Researcher: How does a small helical binder hold on to a surface that mixes charged side chains, greasy patches and exposed backbone? Polar groups give up water on binding, so they need partners in return. Our target is an HTH arsR-type domain-containing protein from unclassified Candidatus Omnitrophota, possibly just one domain of it.

The target sequence is: MRYHQPFDEILDSRPKLQVLRFLCRKGGEWGVRRLAAEVGMNPVTAHRALRALHQATLLEHRRVGTSDCYALRDDHDLVQEILRPLFRREAEGLERLAQRLRKILGTRRRSAVVTMALYGSVARGQERPTSDLDCLVVVTSASAKSSVRQALESAWRPVMQAFGNPLALSVKTVREAQGMARRRSPLWQNILEQHRVLWGQPLAQVIRGRAA

The starting design, a 64-residue minibinder, is: GSEQLRRELREDAAEKISSLASQLRFFEAFKRAHGGNVSDEDEAFYRRIAASMQSQIEIYKALS

In silico complex, binder last:
């Protein structure tokens, strides 16, 4: 194990990041061609990354017939203490956003929120670091709309400081969301197809439920 | 069709423009409340954020 600047050789390229992310999530032993297909990577590029990570002592290697197979060394200190936690926390980014938004709302306003969801580029996985957050907030009543909107808008600073994204809010009552669904709103259909629920009820359930 | 989608995108954009404009007013109020006690690094950070929000407002206006 390299003790001084170990990441310079294992986290210095996108192929290495993609291979490590995949192995940390999936575990197990993988032939080069199967791994490359799962990650959506050229097999030659994947093999070069796997060899480099094996030379860095992070992977086990064996030949199985004519195939080179690699597995993440689960007992390796960097794997246990850094890489698995790193990629776990990477996957929790939207949960951390959701926790921050729930904290901003507080208990009373949070109970008036039926669903909080992202749509747009973030929901499609096509965001840039400075993309706005297209945020749909479904609330129980018209009286909750202005209170929830103002709380989130007035808290722009903690959101921008923590994540670097402005909130682009769309606040609807359950009745309004159900009305959009009944009208077969093309916008609502696009949201239903490509959204991420941060917190609350699935949007399909909101449509089927009664207005508060 | 495409006309209904465009109309709905404009309405959604108008709501998002209102949200971003409100956040810019809170940012300006924060600056006034801290008049001169904001570090150069914090000022540069908030200016970058305000420019990003204003750029997003202009994009949404082009849709409406």
């Amino acid at each position: 194990m390299r003790y001084h600047q170990p990441f310079d050789e294992i986290l210095d390229s996108r192929p290495k990041l993609q291979v490590l992310r995949f192995l940390c999530r999936k575990g197990g032993e993988w032939g080069v061609r199967r791994l490359a297909a799962e990650v959506g990577m050229n097999p030659v590029t994947a093999h070069r990354a796997l060899r480099a990570l094996h030379q860095a002592t992070l992977l086990e290697h064996r030949r199985v017939g004519t195939s080179d197979c690699y597995a993440l060394r689960d007992d390796h200190d960097l794997v246990q203490e850094i890489l698995r936690p790193l990629f776990r926390r990477e996957a929790e980014g939207l949960e951390r956003l959701a926790q921050r938004l729930r904290k901003i709302l507080g208990t009373r306003r949070r109970s008036a929120v039926v669903t909080m969801a992202l749509y747009g580029s973030v929901a499609r996985g096509q965001e840039r670091p400075t993309s706005d957050l297209d945020c749909l907030v479904v609330v129980t009543s018209a009286s909750a709309k202005s209170s929830v909107r103002q709380a989130l808008e007035s808290a722009w600073r903690p959101v921008m400081q923590a994540f670097g994204n402005p909130l682009a809010l769309s606040v609807k009552t359950v009745r309004e969301a159900q009305g959009m669904a009944r009208r077969r709103s093309p916008l609502w259909q696009n949201i239903l197809e490509q959204h991420r629920v941060l917190w609350g009820q699935p949007l399909a359930q909101v449509i089927r439920g009664r207005a508060a | 069709g495409s006309e209904q989608l465009r109309r709905e995108l404009r309405e959604d954009a108008a709501e998002k423009i209102s949200s971003l404009a409100s956040q810019l007013r809170f940012f300006e109020a924060f600056k006034r409340a801290h008049g001169g006690n904001v570090s150069d690094e914090d000022e540069a950070f908030y200016r970058r954020i305000a420019a990003s929000m204003q750029s997003q407002i202009e994009i949404y206006k082009a849709l409406s």

Modeller: Every structure and binding effect here is computed rather than measured. The binder's first helix runs along the target's strand residues 167 to 172 and reaches its helical W156. The second helix lies against the target's M160, P166 and D132.

Researcher: Take a candidate with K to M at position 16 and S to T at position 22, both in the first helix.

Modeller: Computed binding goes down sharply, leaving no reliable pose. The binder's K16 forms a salt bridge with the target's D134, and its S22 hydrogen-bonds to the target's E153. Methionine cannot pair with an acid, and threonine adds a branch beside the helix backbone. Either could be responsible, and the starting design stays.

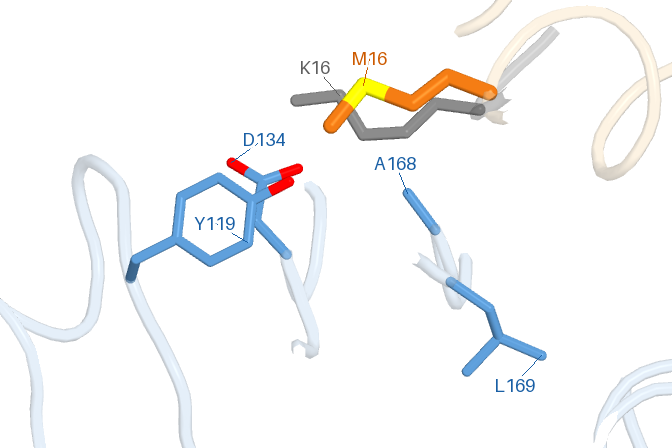
K to M at position 16, with the old side chain gray, the new one orange and the target's Y119, D134, A168 and L169 blue. Throughout, dashed lines are the polar contacts of just the one model drawn; some don't hold up in repeat predictions, and the text doesn't count them.

Researcher: What about L to N at position 5 with E to K at position 15?

Modeller: The modelled interface deteriorates badly, and the binder cannot be placed with confidence. Its L5 rests on the target's P186, while its E15 pairs with the target's R149 and K172. Lysine there would face like charges, and asparagine makes a poorer partner for proline, but their effects are not separated.

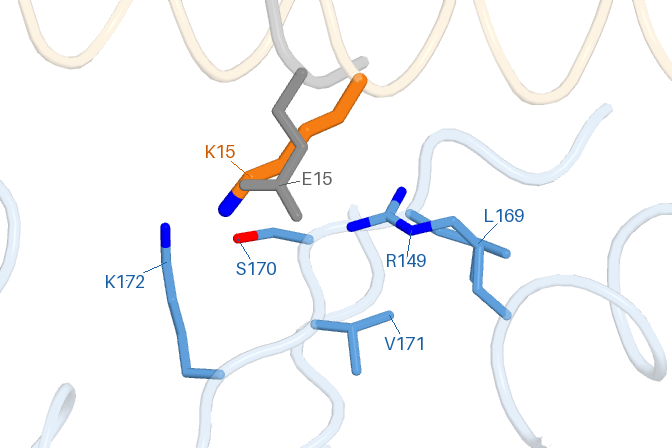
E to K at position 15, overlaid on the earlier pose, near the target's R149, S170 and K172.

Researcher: And E to A at position 8, plus F to D at position 45 in the second helix?

Modeller: The modelled interface improves. The binder's E8 hydrogen-bonds to the target's S185 and L187 backbone, whereas alanine only brushes that loop, so those bonds appear dispensable. D45 sits against the target's M160, which F45 hardly reaches. The binder's R48, I49 and S52 also gain packing, though its S19 and F26 each lose a contact. The second helix may settle better, but neither change earns separate credit. Both carry forward in the best design so far.

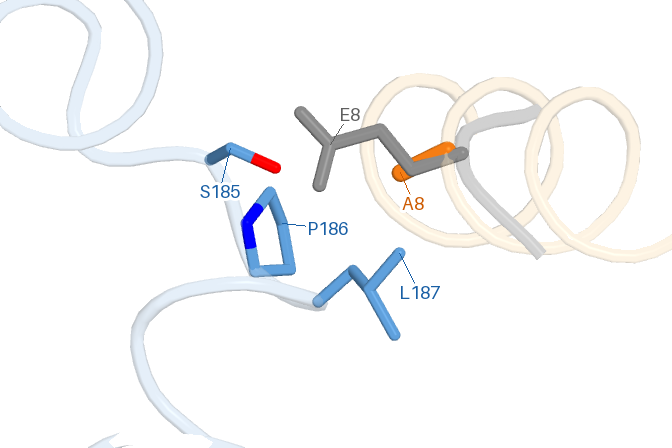
E to A at position 8, beside the target's S185, P186 and L187.

Researcher: How does D to L at position 12 fare with S to G at position 22?

Modeller: Computed binding goes down steeply, with no dependable pose. Leucine cannot make the hydrogen bond from the binder's D12 to the target's Y119, and glycine removes the hydroxyl that meets the target's E153. This candidate alone cannot say which loss matters.

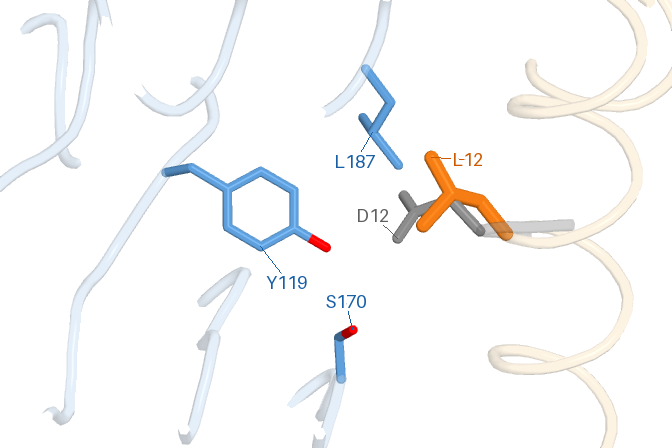
D to L at position 12, overlaid on the earlier pose, near the target's Y119, S170 and L187.

Researcher: What does K to H at position 16 do alone?

Modeller: The modelled interface deteriorates severely, and the pose becomes uncertain. In the best design so far, the binder's K16 reaches both Y119 and D134 on the target. Histidine is shorter and mostly neutral. Like methionine earlier, it probably cannot supply the positive charge that suits D134.

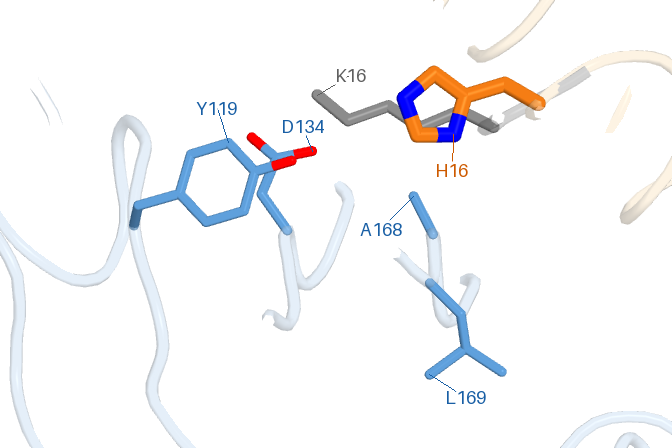
K to H at position 16, overlaid on the earlier pose, near the target's Y119, D134 and A168.

Researcher: Consider F to N at position 27 with S to V at position 52.

Modeller: There is a large drop in computed binding, and no trustworthy pose. The binder's F27 lies against the target's W156, and its S52, in the second helix, now hydrogen-bonds to the target's D132. The candidate gives up both an aromatic ring and a hydroxyl, so the cause is ambiguous.

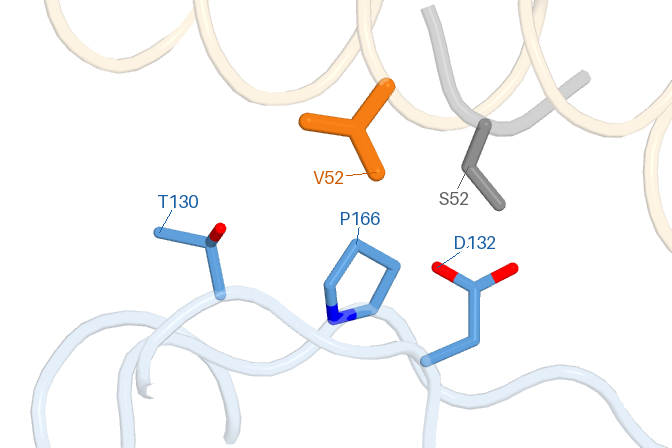
S to V at position 52, overlaid on the earlier pose, near the target's T130, D132 and P166.

Researcher: Suppose we take L to V at position 5 and F to I at position 27.

Modeller: Computed binding goes down. The binder's V5 still meets the target's P186, and its I27 still meets W156. With only minor shifts elsewhere, the contacts do not explain the decline. Both replacements are smaller and branch near the backbone, which may suit a helix less well. Neither is kept.

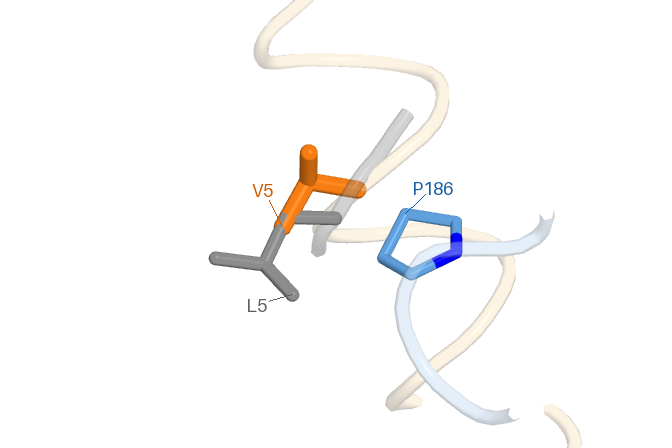
L to V at position 5, beside the target's P186.

Researcher: What follows from F to A at position 26?

Modeller: The modelled interface deteriorates drastically, with no convincing placement. The binder's F26, late in the first helix, covers the target's helical E153 and S154. Even polar residues offer carbon surface to a ring, and alanine is presumably too small to cover it.

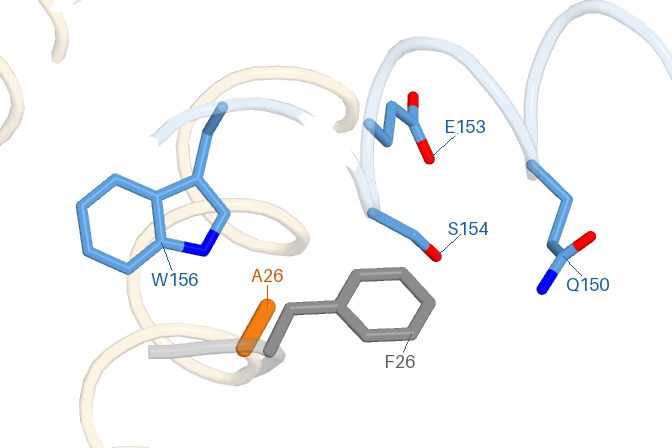
F to A at position 26, near the target's Q150, E153, S154 and W156.

Researcher: How about E to Q at position 15 with S to N at position 19?

Modeller: Down goes computed binding, by a wide margin, and no pose is secure. Glutamine keeps the shape of the binder's E15 but loses the charge that pairs with the target's R149 and K172. Asparagine might also crowd the spot where the binder's S19 bonds to the target's E153, so charge is not isolated here.

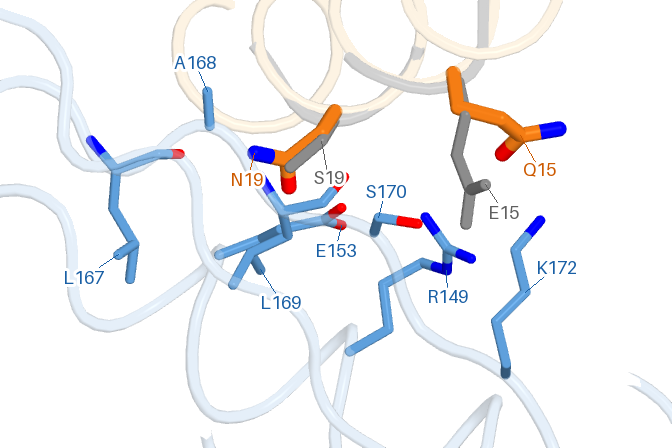
E to Q at position 15 and S to N at position 19, overlaid on the earlier pose, near the target's R149, E153, S170 and K172.

Researcher: And E to L at position 15 by itself?

Modeller: The modelled interface deteriorates greatly, leaving the binder without a clear pose. Leucine can make neither the salt bridges nor the hydrogen bonds to the target's S170 and V171 backbone. This single change suggests that the polar network around the binder's E15 is central.

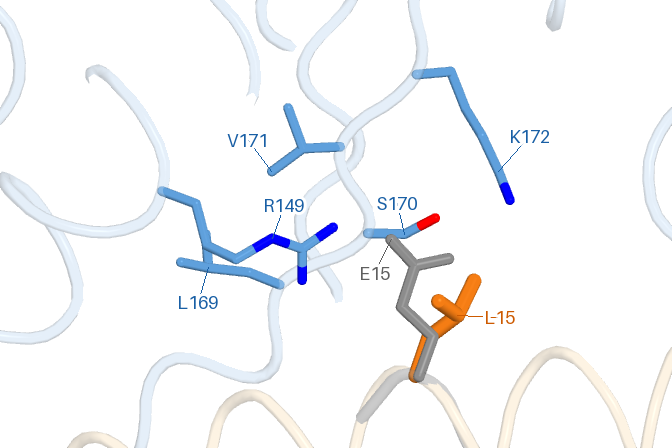
E to L at position 15, overlaid on the earlier pose, near the target's R149, S170, V171 and K172.

Researcher: What happens with only S to G at position 22?

Modeller: Computed binding goes up, making this the best design so far. Glycine gives up serine's hydrogen bond and just grazes the target's E153. Meanwhile the binder's S19 switches from E153 to the target's L169 backbone. Perhaps removing the side chain lets the helix sit better against the strand. It also points to leucine at position 12 as the problem in the earlier pairing.

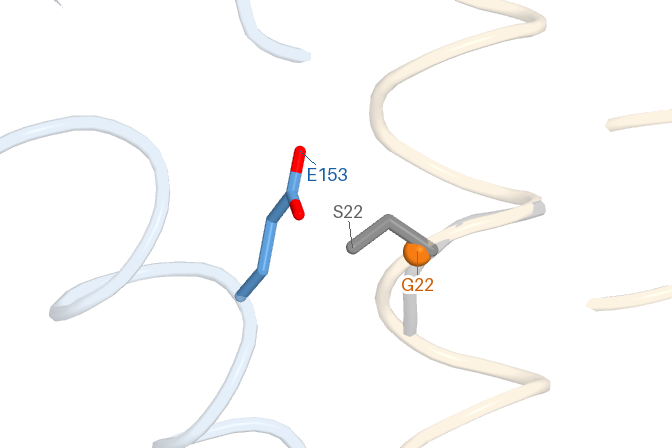
S to G at position 22, beside the target's E153.

Researcher: Now S to R at position 52?

Modeller: The modelled interface deteriorates markedly, and no reliable pose emerges. The binder's S52 bonds to the target's D132 while touching P166. Arginine could in principle pair with that acid, but is probably too long for the space. Together with the valine candidate, this suggests a preference for something small and polar.

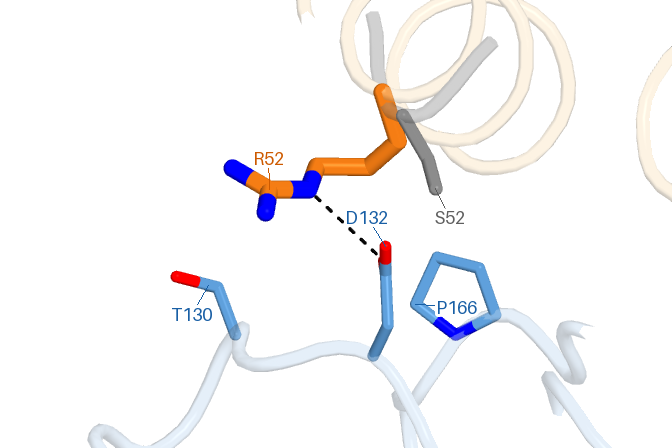
S to R at position 52, near the target's T130, D132 and P166.

Researcher: What of D to S at position 12 with E to T at position 15?

Modeller: Computed binding goes down heavily, and the placement is unreliable. Both replacements can hydrogen-bond, but they are short and neutral. The binder's S12 may miss the target's Y119, and its T15 cannot form salt bridges with R149 or K172. Losing E15 could be enough, though the changes are not separated.

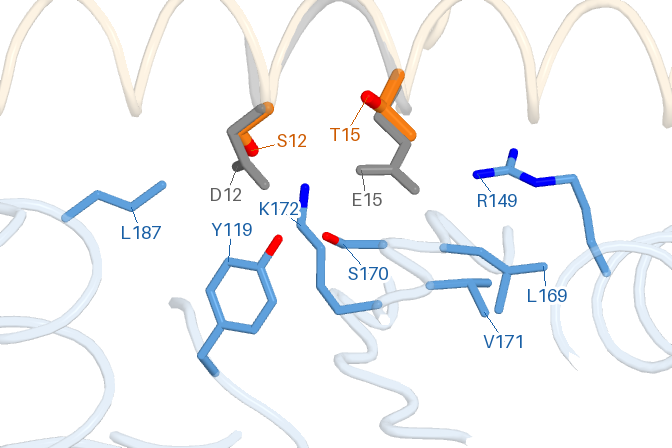
D to S at position 12 and E to T at position 15, overlaid on the earlier pose, near the target's Y119, R149, S170 and K172.

Researcher: Take L to P at position 5 with F to Y at position 27.

Modeller: The modelled interface deteriorates substantially. Neither new residue keeps a consistent contact, so their packing against the target's P186 and W156 is gone, and the binder's Q4 leaves P186 too. Proline may distort the start of the helix, and tyrosine's hydroxyl may fit poorly, but the blame cannot be divided.

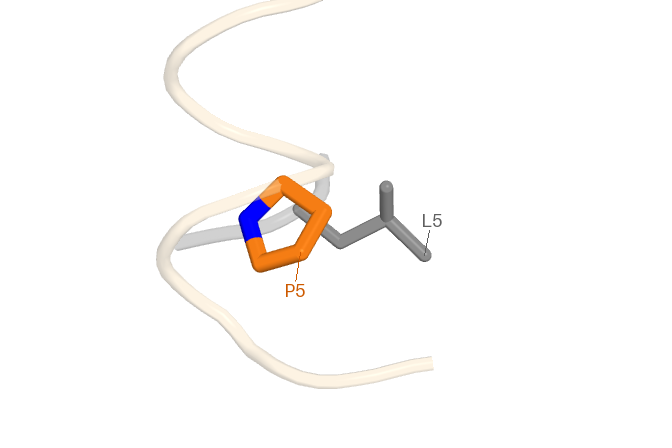
L to P at position 5, with the old binder overlaid on the new pose and no target residue close enough to draw.

Researcher: And L to F at position 20 with R to H at position 48?

Modeller: The modelled interface improves, and both changes are kept. The binder's L20 only skims the target's P166 and L167, whereas F20 lies against both, plus D132 and A168. On the second helix, H48 retains arginine's contact with the target's M160, adds T130 and P166, and hydrogen-bonds to the T130 backbone. The rings plausibly fill spare room around P166, though their individual shares are unknown.

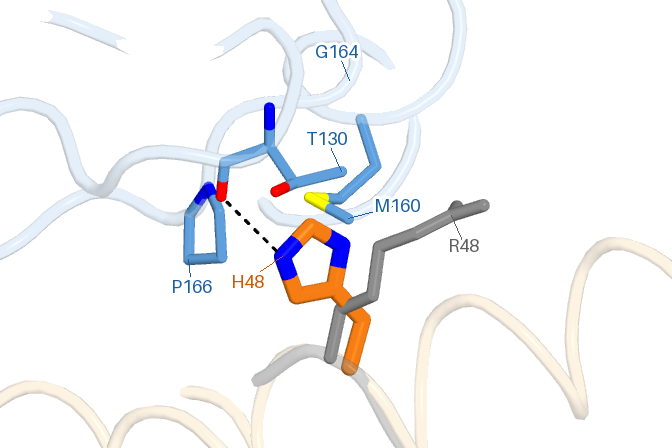
R to H at position 48, near the target's T130, M160, G164 and P166.

Researcher: Which design comes out best overall?

Modeller: That one, which carries A8, F20, G22, D45 and H48. Its computed binding is far above the starting design's, and its interface is predicted with confidence.

Its sequence is: GSEQLRRALREDAAEKISSFAGQLRFFEAFKRAHGGNVSDEDEADYRHIAASMQSQIEIYKALS

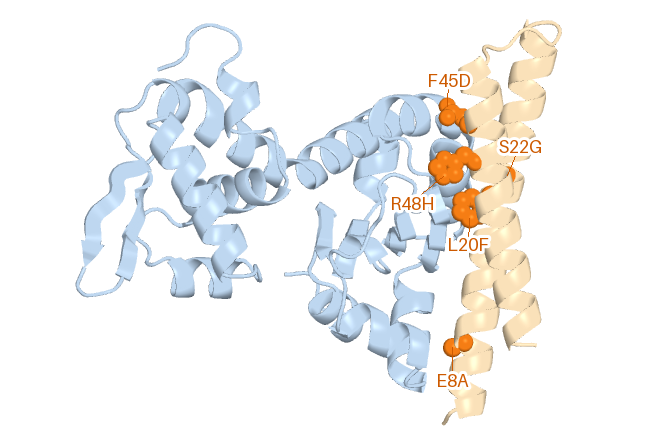
The final complex, with the target pale blue, the binder pale orange and side chains that differ from the start as orange spheres.

Researcher: So what does this target want from a binder?

Modeller: The predictions favor matched polar groups along the first helix: glutamate at binder position 15 for the target's K172, S170 and V171 backbone, lysine at 16 for D134, and aspartate at 12 for Y119. The binder's S19 and Q23 bond to the strand's backbone, though neither is changed alone.

They also favor phenylalanine at binder position 26 against the target's helix, minimal bulk at 22, and serine at 52 for D132. On weaker evidence from paired changes, they favor L5 against the target's P186, F27 against W156, F20 and H48 around P166, and A8 with D45.

Avoid removing the charges at binder positions 15 and 16, making 12 greasy, shrinking 26 or putting a long side chain at 52. Not every hydrogen bond needs preserving, since computed binding goes up in candidates that lose those at positions 8 and 22.